Binder substitutions against ribosomal protein eS24

The target is small ribosomal subunit protein eS24 from unclassified Candidatus Bathyarchaeota.

Target sequence: MDIEVLEEFYNPLLERREVRFQVKHPGSATPERFKVRQALREVFNVDLDRLFILRLVTKTGMNVSEGICHIYENPENVKYLVPRHIYVKNLPPEERAKLKEAR

Starting minibinder sequence: QDLDFSPENRSEAYELLYENLKRYGVSDADTKEFRRKLLANPEKPYKAIQAGLKSDNPKLQKALQTFITEWKEILAENQ

Predicted complex (target, then binder):
């Protein structure tokens, strides 16, 4: 998969980068969210605990997805600033499965 | 006190707060100083907001006044 950064803004109140991006995945199904998160980590060279995908939508009938991610300078703030449903969607699949079983 | 953020709405409140700081042209430096006070207790921001309202920074004051008005309207609509 190929990642292209379309726009980036800095939020100085929340100390976060706000990124709009595209994923090109020719010959592949819609990529799993955690795999996209790992690819974004390599593009931005940041730890996963600082990077969260808010939105990832595949255009119908296309091999291109568009998304929004946030990259926090201070991972300590994540638990206060990232909604729980977004945090859970960004977990590795095995971690999501563990939360589903505990429910 | 009535401006304290719940876990369910805190992210939305912070986003609206930032939009108002941007709308009124609060500088990055003033935003960073306000952030320091705000994030010292991110669950209970009312003291930092009240301090900003009492500051000698008219752009910050106006941004916070508008945030309070808009946030109260959002909370009332969700009741």
């Amino acid at each position: 998969m190929d990642i292209e950064v379309l726009e980036e803004f800095y939020n100085p109140l929340l100390e976060r980068r706000e990124v709009r991006f595209q994923v090109k995945h020719p010959g592949s199904a819609t990529p799993e969210r955690f795999k996209v998160r790992q690819a974004l980590r390599e593009v931005f060279n940041v730890d996963l605990d600082r990077l969260f995908i808010l939105r990832l939508v595949t255009k119908t009938g296309m091999n291109v997805s568009e998304g929004i991610c946030h990259i926090y300078e201070n991972p300590e703030n994540v638990k206060y600033l990232v909604p729980r449903h977004i945090y859970v969607k960004n977990l590795p699949p095995e971690e999501r499965a563990k939360l589903k079983e505990a429910r | 006190q009535d401006l304290d953020f719940s876990p369910e709405n805190r992210s939305e409140a912070y986003e609206l707060l930032y939009e108002n700081l941007k709308r009124y042209g609060v500088s990055d430096a003033d935003t960073k100083e306000f952030r320091r006070k705000l994030l010292a207790n991110p669950e209970k921001p009312y003291k930092a907001i009240q301090a900003g309202l009492k500051s000698d920074n008219p752009k910050l004051q106006k941004a916070l006044q508008t945030f309070i008005t808009e946030w109260k309207e959002i909370l009332a609509e969700n009741q």

Nothing here was measured in the laboratory: all structures and effects on binding are a model's predictions.

The binder's Arg10, in helix 1, lies against target Tyr80 and hydrogen bonds to its backbone, while Asp28, in helix 2, only grazes target Pro12. What happens on changing arginine 10 to glutamate and aspartate 28 to tyrosine together?

Result: The mutant scores far below the starting design, which remains the working design. The model cannot place it reliably on the target. Reversing a charge beside Tyr80 or adding bulk near Pro12 could be responsible, but the two effects cannot be separated.

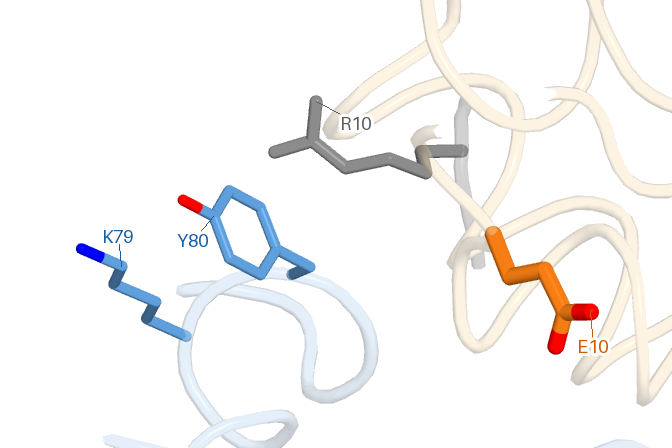
Arginine 10 to glutamate, overlaid on the earlier pose near target Lys79 and Tyr80, with the old side chain gray, the new one orange and target residues blue. Throughout, dashed lines are the polar contacts of just the one model drawn; the description keeps to bonds found in a majority of the models.

In binder helix 2, Arg35 hydrogen bonds to the backbone of target Pro12, touches target Leu13 and forms a salt bridge with target Glu15. How does arginine 35 to tyrosine fare?

Result: The modelled interface deteriorates sharply, and no dependable binding position emerges. A broad, rigid ring may fit poorly so close to the target's Pro12–Leu14 loop.

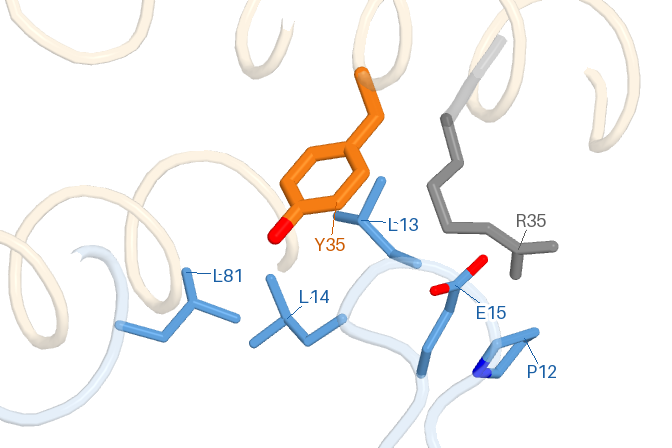
Arginine 35 to tyrosine, with target Pro12, Leu13, Leu14, Glu15 and Leu81.

One helical turn earlier, binder Thr31 rests against target Pro12 and Leu13. What does threonine 31 to histidine do?

Result: It is expected to hurt, and the mutant's placement is uncertain. Both target side chains are nonpolar, so a larger, polar ring is probably a poor partner for them.

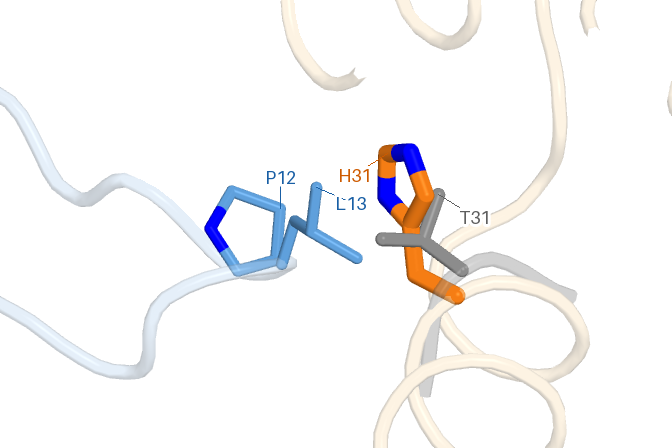
Threonine 31 to histidine, with target Pro12 and Leu13.

What follows from arginine 35 to methionine, at the binder position that contacts target Pro12, Leu13 and Glu15?

Result: This mutant scores far below the working design and has no reliable pose. Methionine is flexible and could in principle cover a leucine, but it may occupy space beside the loop without offering the backbone a hydrogen bond.

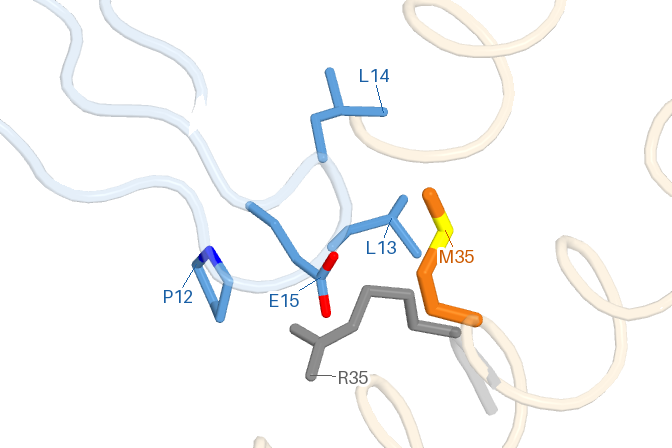
Arginine 35 to methionine, with target Pro12 through Glu15.

And arginine 35 to histidine, which replaces the same binder contacts with a polar ring?

Result: The modelled interface deteriorates greatly, leaving the binder's position unresolved. Histidine can donate a hydrogen bond, so that ability alone seems insufficient; the size and orientation of the donor probably matter too.

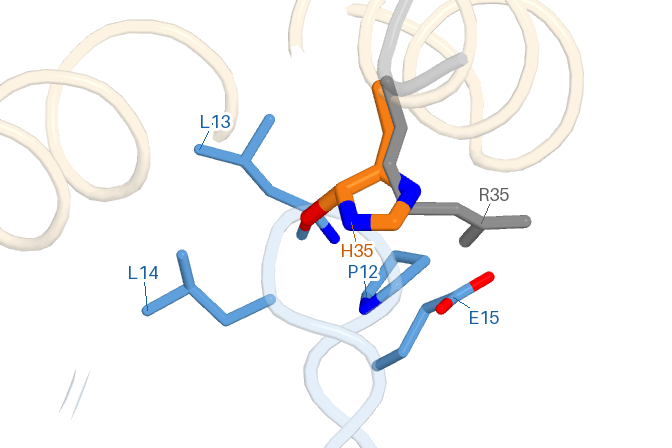
Arginine 35 to histidine, with target Pro12 through Glu15.

The binder has its own Glu15, in helix 1, which forms a salt bridge with target Arg16. What is the effect of glutamate 15 to proline?

Result: It is expected to hurt badly, and the model finds no convincing arrangement of the pair. Proline removes the charge and lacks the backbone NH that a helix needs, so it may both break the salt bridge and distort the helix.

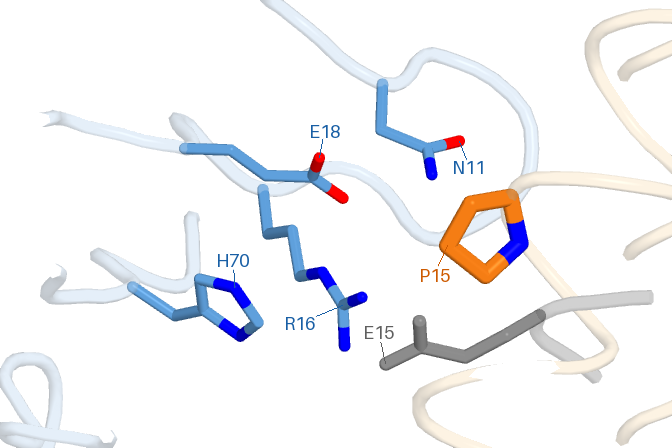
Glutamate 15 to proline, with target Asn11, Arg16, Glu18 and His70.

Binder Arg10 meets both the side chain and the backbone of target Tyr80. How does arginine 10 to lysine, which keeps the positive charge, compare?

Result: It scores far below the working design, with no trustworthy pose. Positive charge is evidently not enough. Lysine's small charged tip may sit less comfortably against Tyr80 than arginine's flat end does.

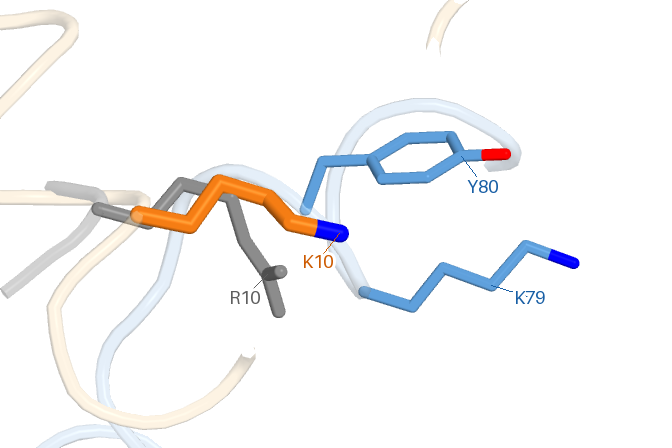
Arginine 10 to lysine, with target Lys79 and Tyr80.

Glu43, in the binder loop after helix 2, also touches target Tyr80. What comes of glutamate 43 to phenylalanine?

Result: The modelled interface deteriorates. Phe43 still lies against Tyr80, so the contacts do not explain the drop. Placing one aromatic ring beside another does not guarantee a gain.

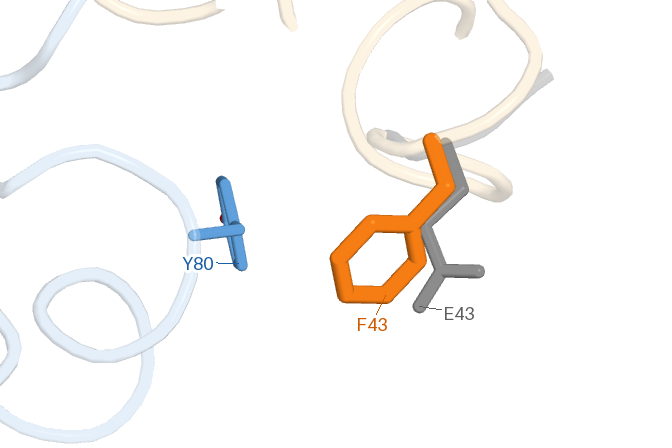
Glutamate 43 to phenylalanine, with target Tyr80.

From binder helix 1, Tyr14 reaches two target leucines, Leu14 and Leu81. What about tyrosine 14 to arginine?

Result: The substitution is expected to hurt severely, and the binder is no longer placed with confidence. The likely cause is that a charged group replaces a ring well suited to covering two hydrophobic side chains.

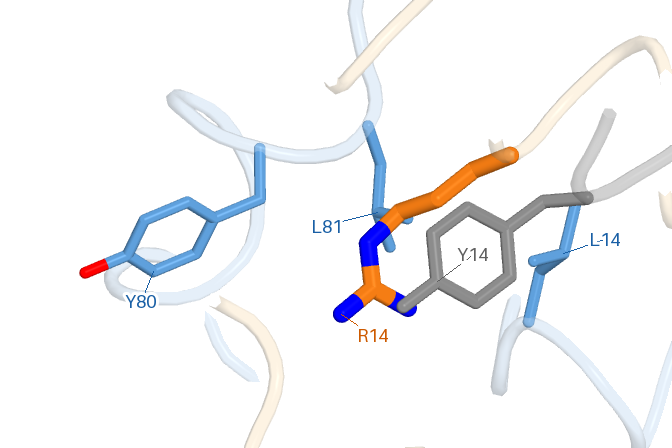
Tyrosine 14 to arginine, with target Leu14, Tyr80 and Leu81.

Binder Arg10 contacts target Tyr80, and binder Arg35 contacts target Pro12, Leu13 and Glu15. How does a mutant combining arginine 10 to asparagine with arginine 35 to asparagine fare?

Result: It scores below the working design, and its pose is uncertain. The short amides may match neither site well, but the loss cannot be assigned to either substitution.

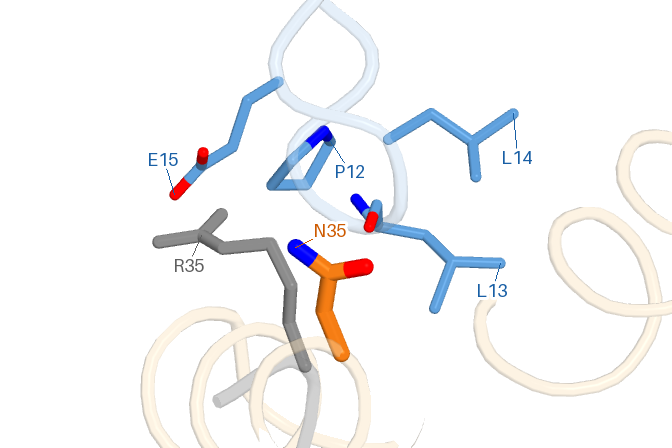
Arginine 35 to asparagine, with target Pro12 through Glu15.

Binder Asp28 makes only glancing contact with target Pro12. What does aspartate 28 to glutamate do?

Result: The mutant scores about level with the working design and is not kept. With one more carbon, Glu28 does settle against Pro12, but this peripheral contact seems to add little.

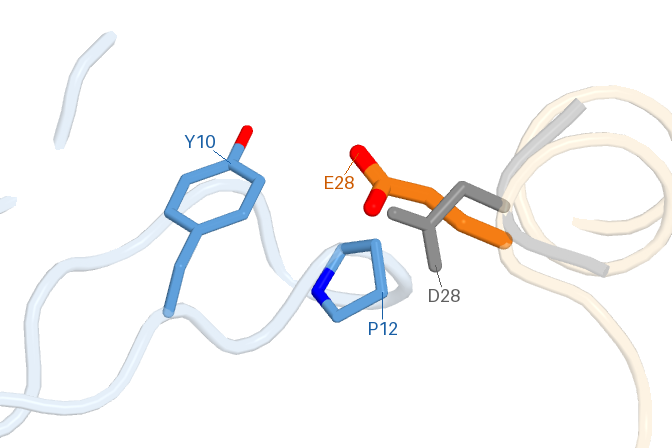
Aspartate 28 to glutamate, with target Tyr10 and Pro12.

What happens with threonine 31 to isoleucine, at the binder position facing target Pro12 and Leu13?

Result: The modelled interface improves, and this mutant becomes the working design. Ile31 touches the same two residues. It keeps threonine's branched shape while exchanging the hydroxyl for hydrocarbon, which probably suits this nonpolar patch better than either threonine or histidine.

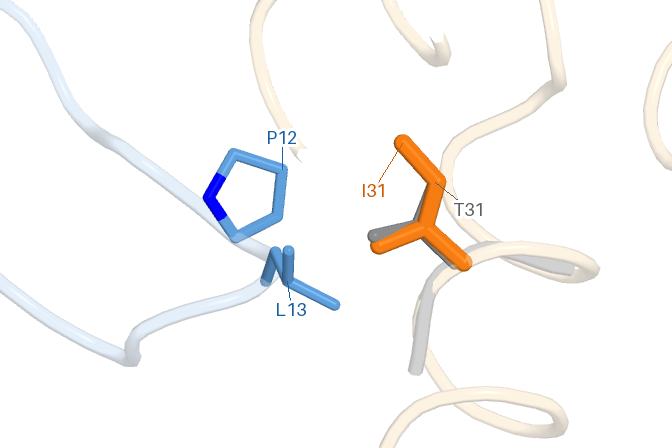
Threonine 31 to isoleucine, with target Pro12 and Leu13.

In the working design, Ser11 of helix 1 touches target Pro83, and Arg35 retains its contacts with target Pro12, Leu13 and Glu15. What follows from serine 11 to tyrosine together with arginine 35 to leucine?

Result: The pair is expected to hurt greatly, and no reliable complex is predicted. Tyrosine may crowd Pro83, while leucine, like methionine, has no side-chain donor for the target backbone. Either or both could account for the loss.

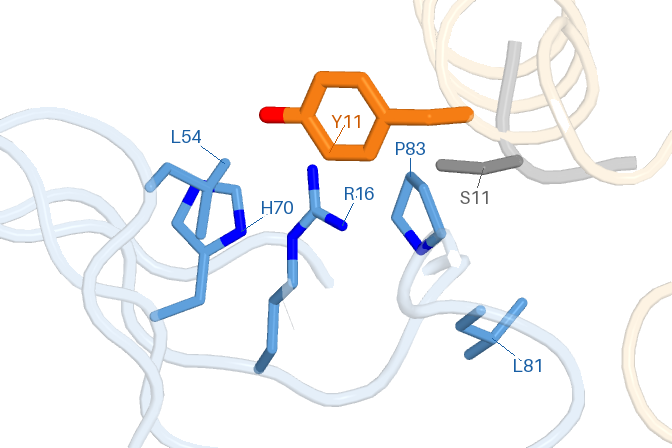
Serine 11 to tyrosine, with target Arg16, Leu54, His70, Leu81 and Pro83.

Binder Ser11 sits against target Pro83, and binder Glu15 pairs with target Arg16. How do serine 11 to alanine and glutamate 15 to valine fare together?

Result: The mutant scores far below the working design and lacks a settled pose. Valine cannot form the salt bridge and is less suited to a helix, which makes it a plausible cause, although this mutant does not isolate it.

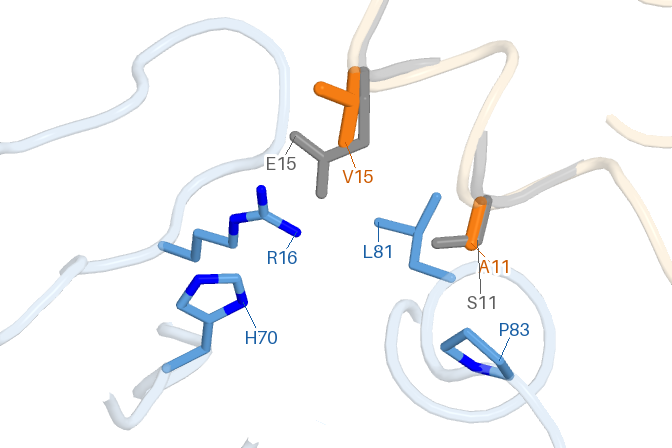
Serine 11 to alanine and glutamate 15 to valine, overlaid on the earlier pose, with target Arg16, His70, Leu81 and Pro83.

What does arginine 35 to serine do, replacing the binder side chain that bonds to the target's Pro12 backbone, touches its Leu13 and pairs with its Glu15?

Result: The mutant scores above the working design and takes its place, retaining Ile31. Ser35 hydrogen bonds to the backbones of both Pro12 and Leu13 and still touches Leu13. The salt bridge is gone, but binder Leu39 now contacts target Glu15. A small hydroxyl probably fits close against the loop in a way that the bulkier or nonpolar replacements could not. The salt bridge is dispensable here, though the earlier mutants were mostly made before Ile31 was present.

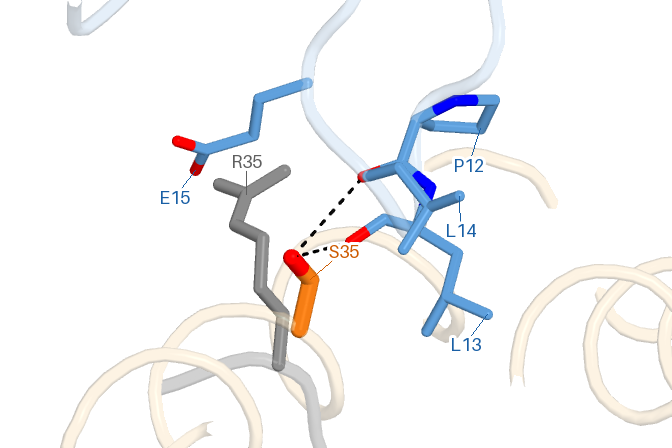
Arginine 35 to serine, with target Pro12 through Glu15.

Arg23, in binder helix 1, has no persistent contact with the target. What is the effect of arginine 23 to lysine?

Result: The modelled interface is essentially unchanged, and the working design stays. Lys23 makes no lasting contact either. The same exchange that was so costly at position 10 seems harmless away from the interface.

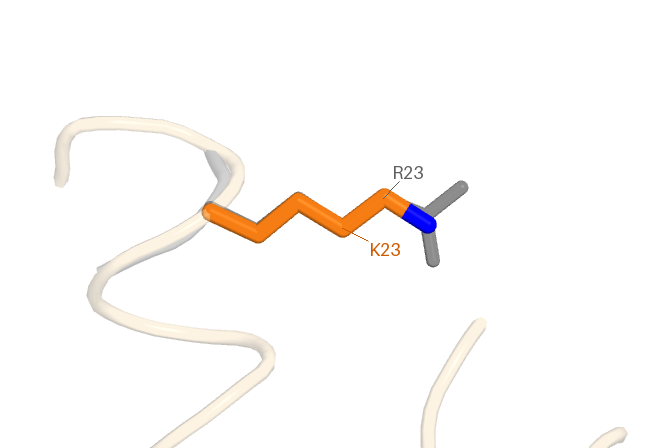
Arginine 23 to lysine, with no target residue near enough to be drawn.

Binder Arg10 now contacts target Tyr80 through a hydrogen bond to its backbone, while Leu17, further along helix 1, touches target Leu13. What comes of arginine 10 to isoleucine combined with leucine 17 to isoleucine?

Result: Together they are expected to help, and both join the working design. Ile10 lies against Tyr80 without the hydrogen bond, Ile17 keeps the Leu13 contact, and binder Ser11 gains a contact with target Leu81. Nonpolar contact may serve Tyr80 well where the glutamate, lysine and asparagine mutants did not, or Ile17 may fit Leu13 more snugly. Neither substitution was tested alone, so neither can take the credit.

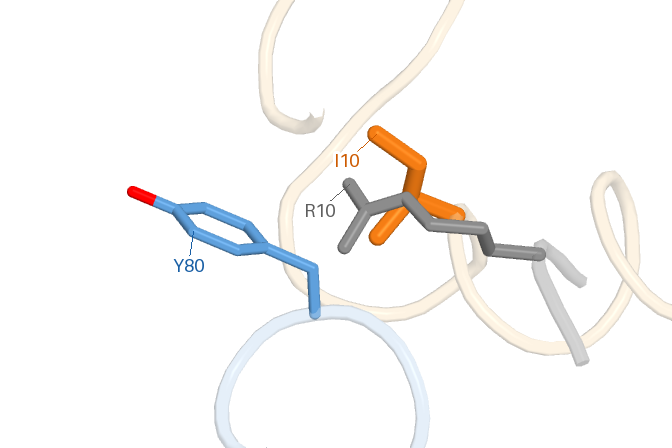
Arginine 10 to isoleucine, with target Tyr80.

Binder Ser11 now touches both target Leu81 and Pro83. How does serine 11 to alanine fare by itself?

Result: It scores about the same as the working design and is not carried forward. Ala11 keeps both contacts, and its backbone hydrogen bonds to that of target Tyr80, while binder Tyr18 loses contact with target Phe9. The serine hydroxyl appears unnecessary. This points toward Val15 as the problem in the earlier double mutant, although the surrounding design has since changed.

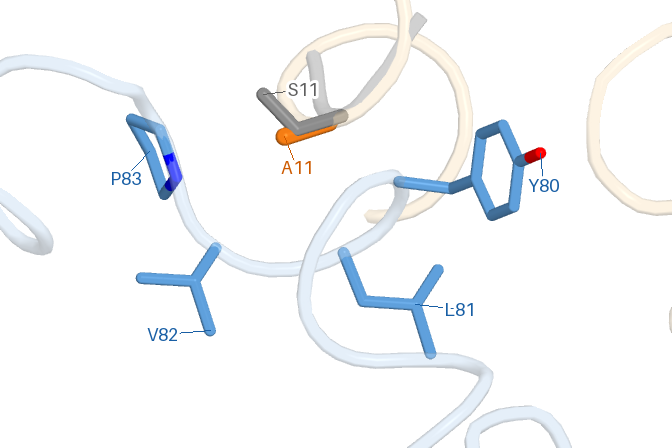
Serine 11 to alanine, with target Tyr80, Leu81, Val82 and Pro83.

The best design overall carries threonine 31 to isoleucine, arginine 35 to serine, arginine 10 to isoleucine and leucine 17 to isoleucine. It scores far above the starting design, and its interface is predicted with confidence.

Final sequence: QDLDFSPENISEAYELIYENLKRYGVSDADIKEFSRKLLANPEKPYKAIQAGLKSDNPKLQKALQTFITEWKEILAENQ

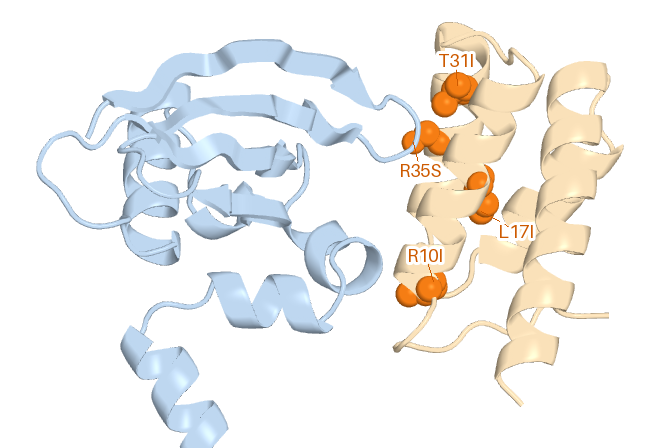
The whole final complex, with the target pale blue, the binder pale orange and the side chains that differ from the start as orange spheres.

The predictions favor a binder that surrounds the target's Pro12–Leu14 loop with mostly hydrophobic side chains. Target Leu13 is the center, contacted by binder Ile17, Tyr18, Leu21, Ile31, Phe34, Ser35 and Leu38, with Leu39 covering the neighboring target Leu14 and Glu15. Several of these binder residues were never varied, so their role is inferred from contacts alone. Position 31 does best with a branched nonpolar side chain, and position 35 with a small hydroxyl that reaches the loop's backbone.

At the second patch, target Tyr80, Leu81 and Pro83, the predictions favor a small residue at binder position 11 and tyrosine at 14, bridging the two patches. Isoleucine at 10, tested only alongside Ile17, meets Tyr80 together with binder Pro42 and Glu43, the latter also hydrogen bonding to it. Binder Glu15 is best kept for its salt bridge with target Arg16, while conservative changes at 23 and 28 matter little.

The models disfavor rings or methionine at binder position 35, histidine at 31, lysine at 10, arginine at 14, phenylalanine at 43, and replacements at 15 that remove the charge and may strain the helix.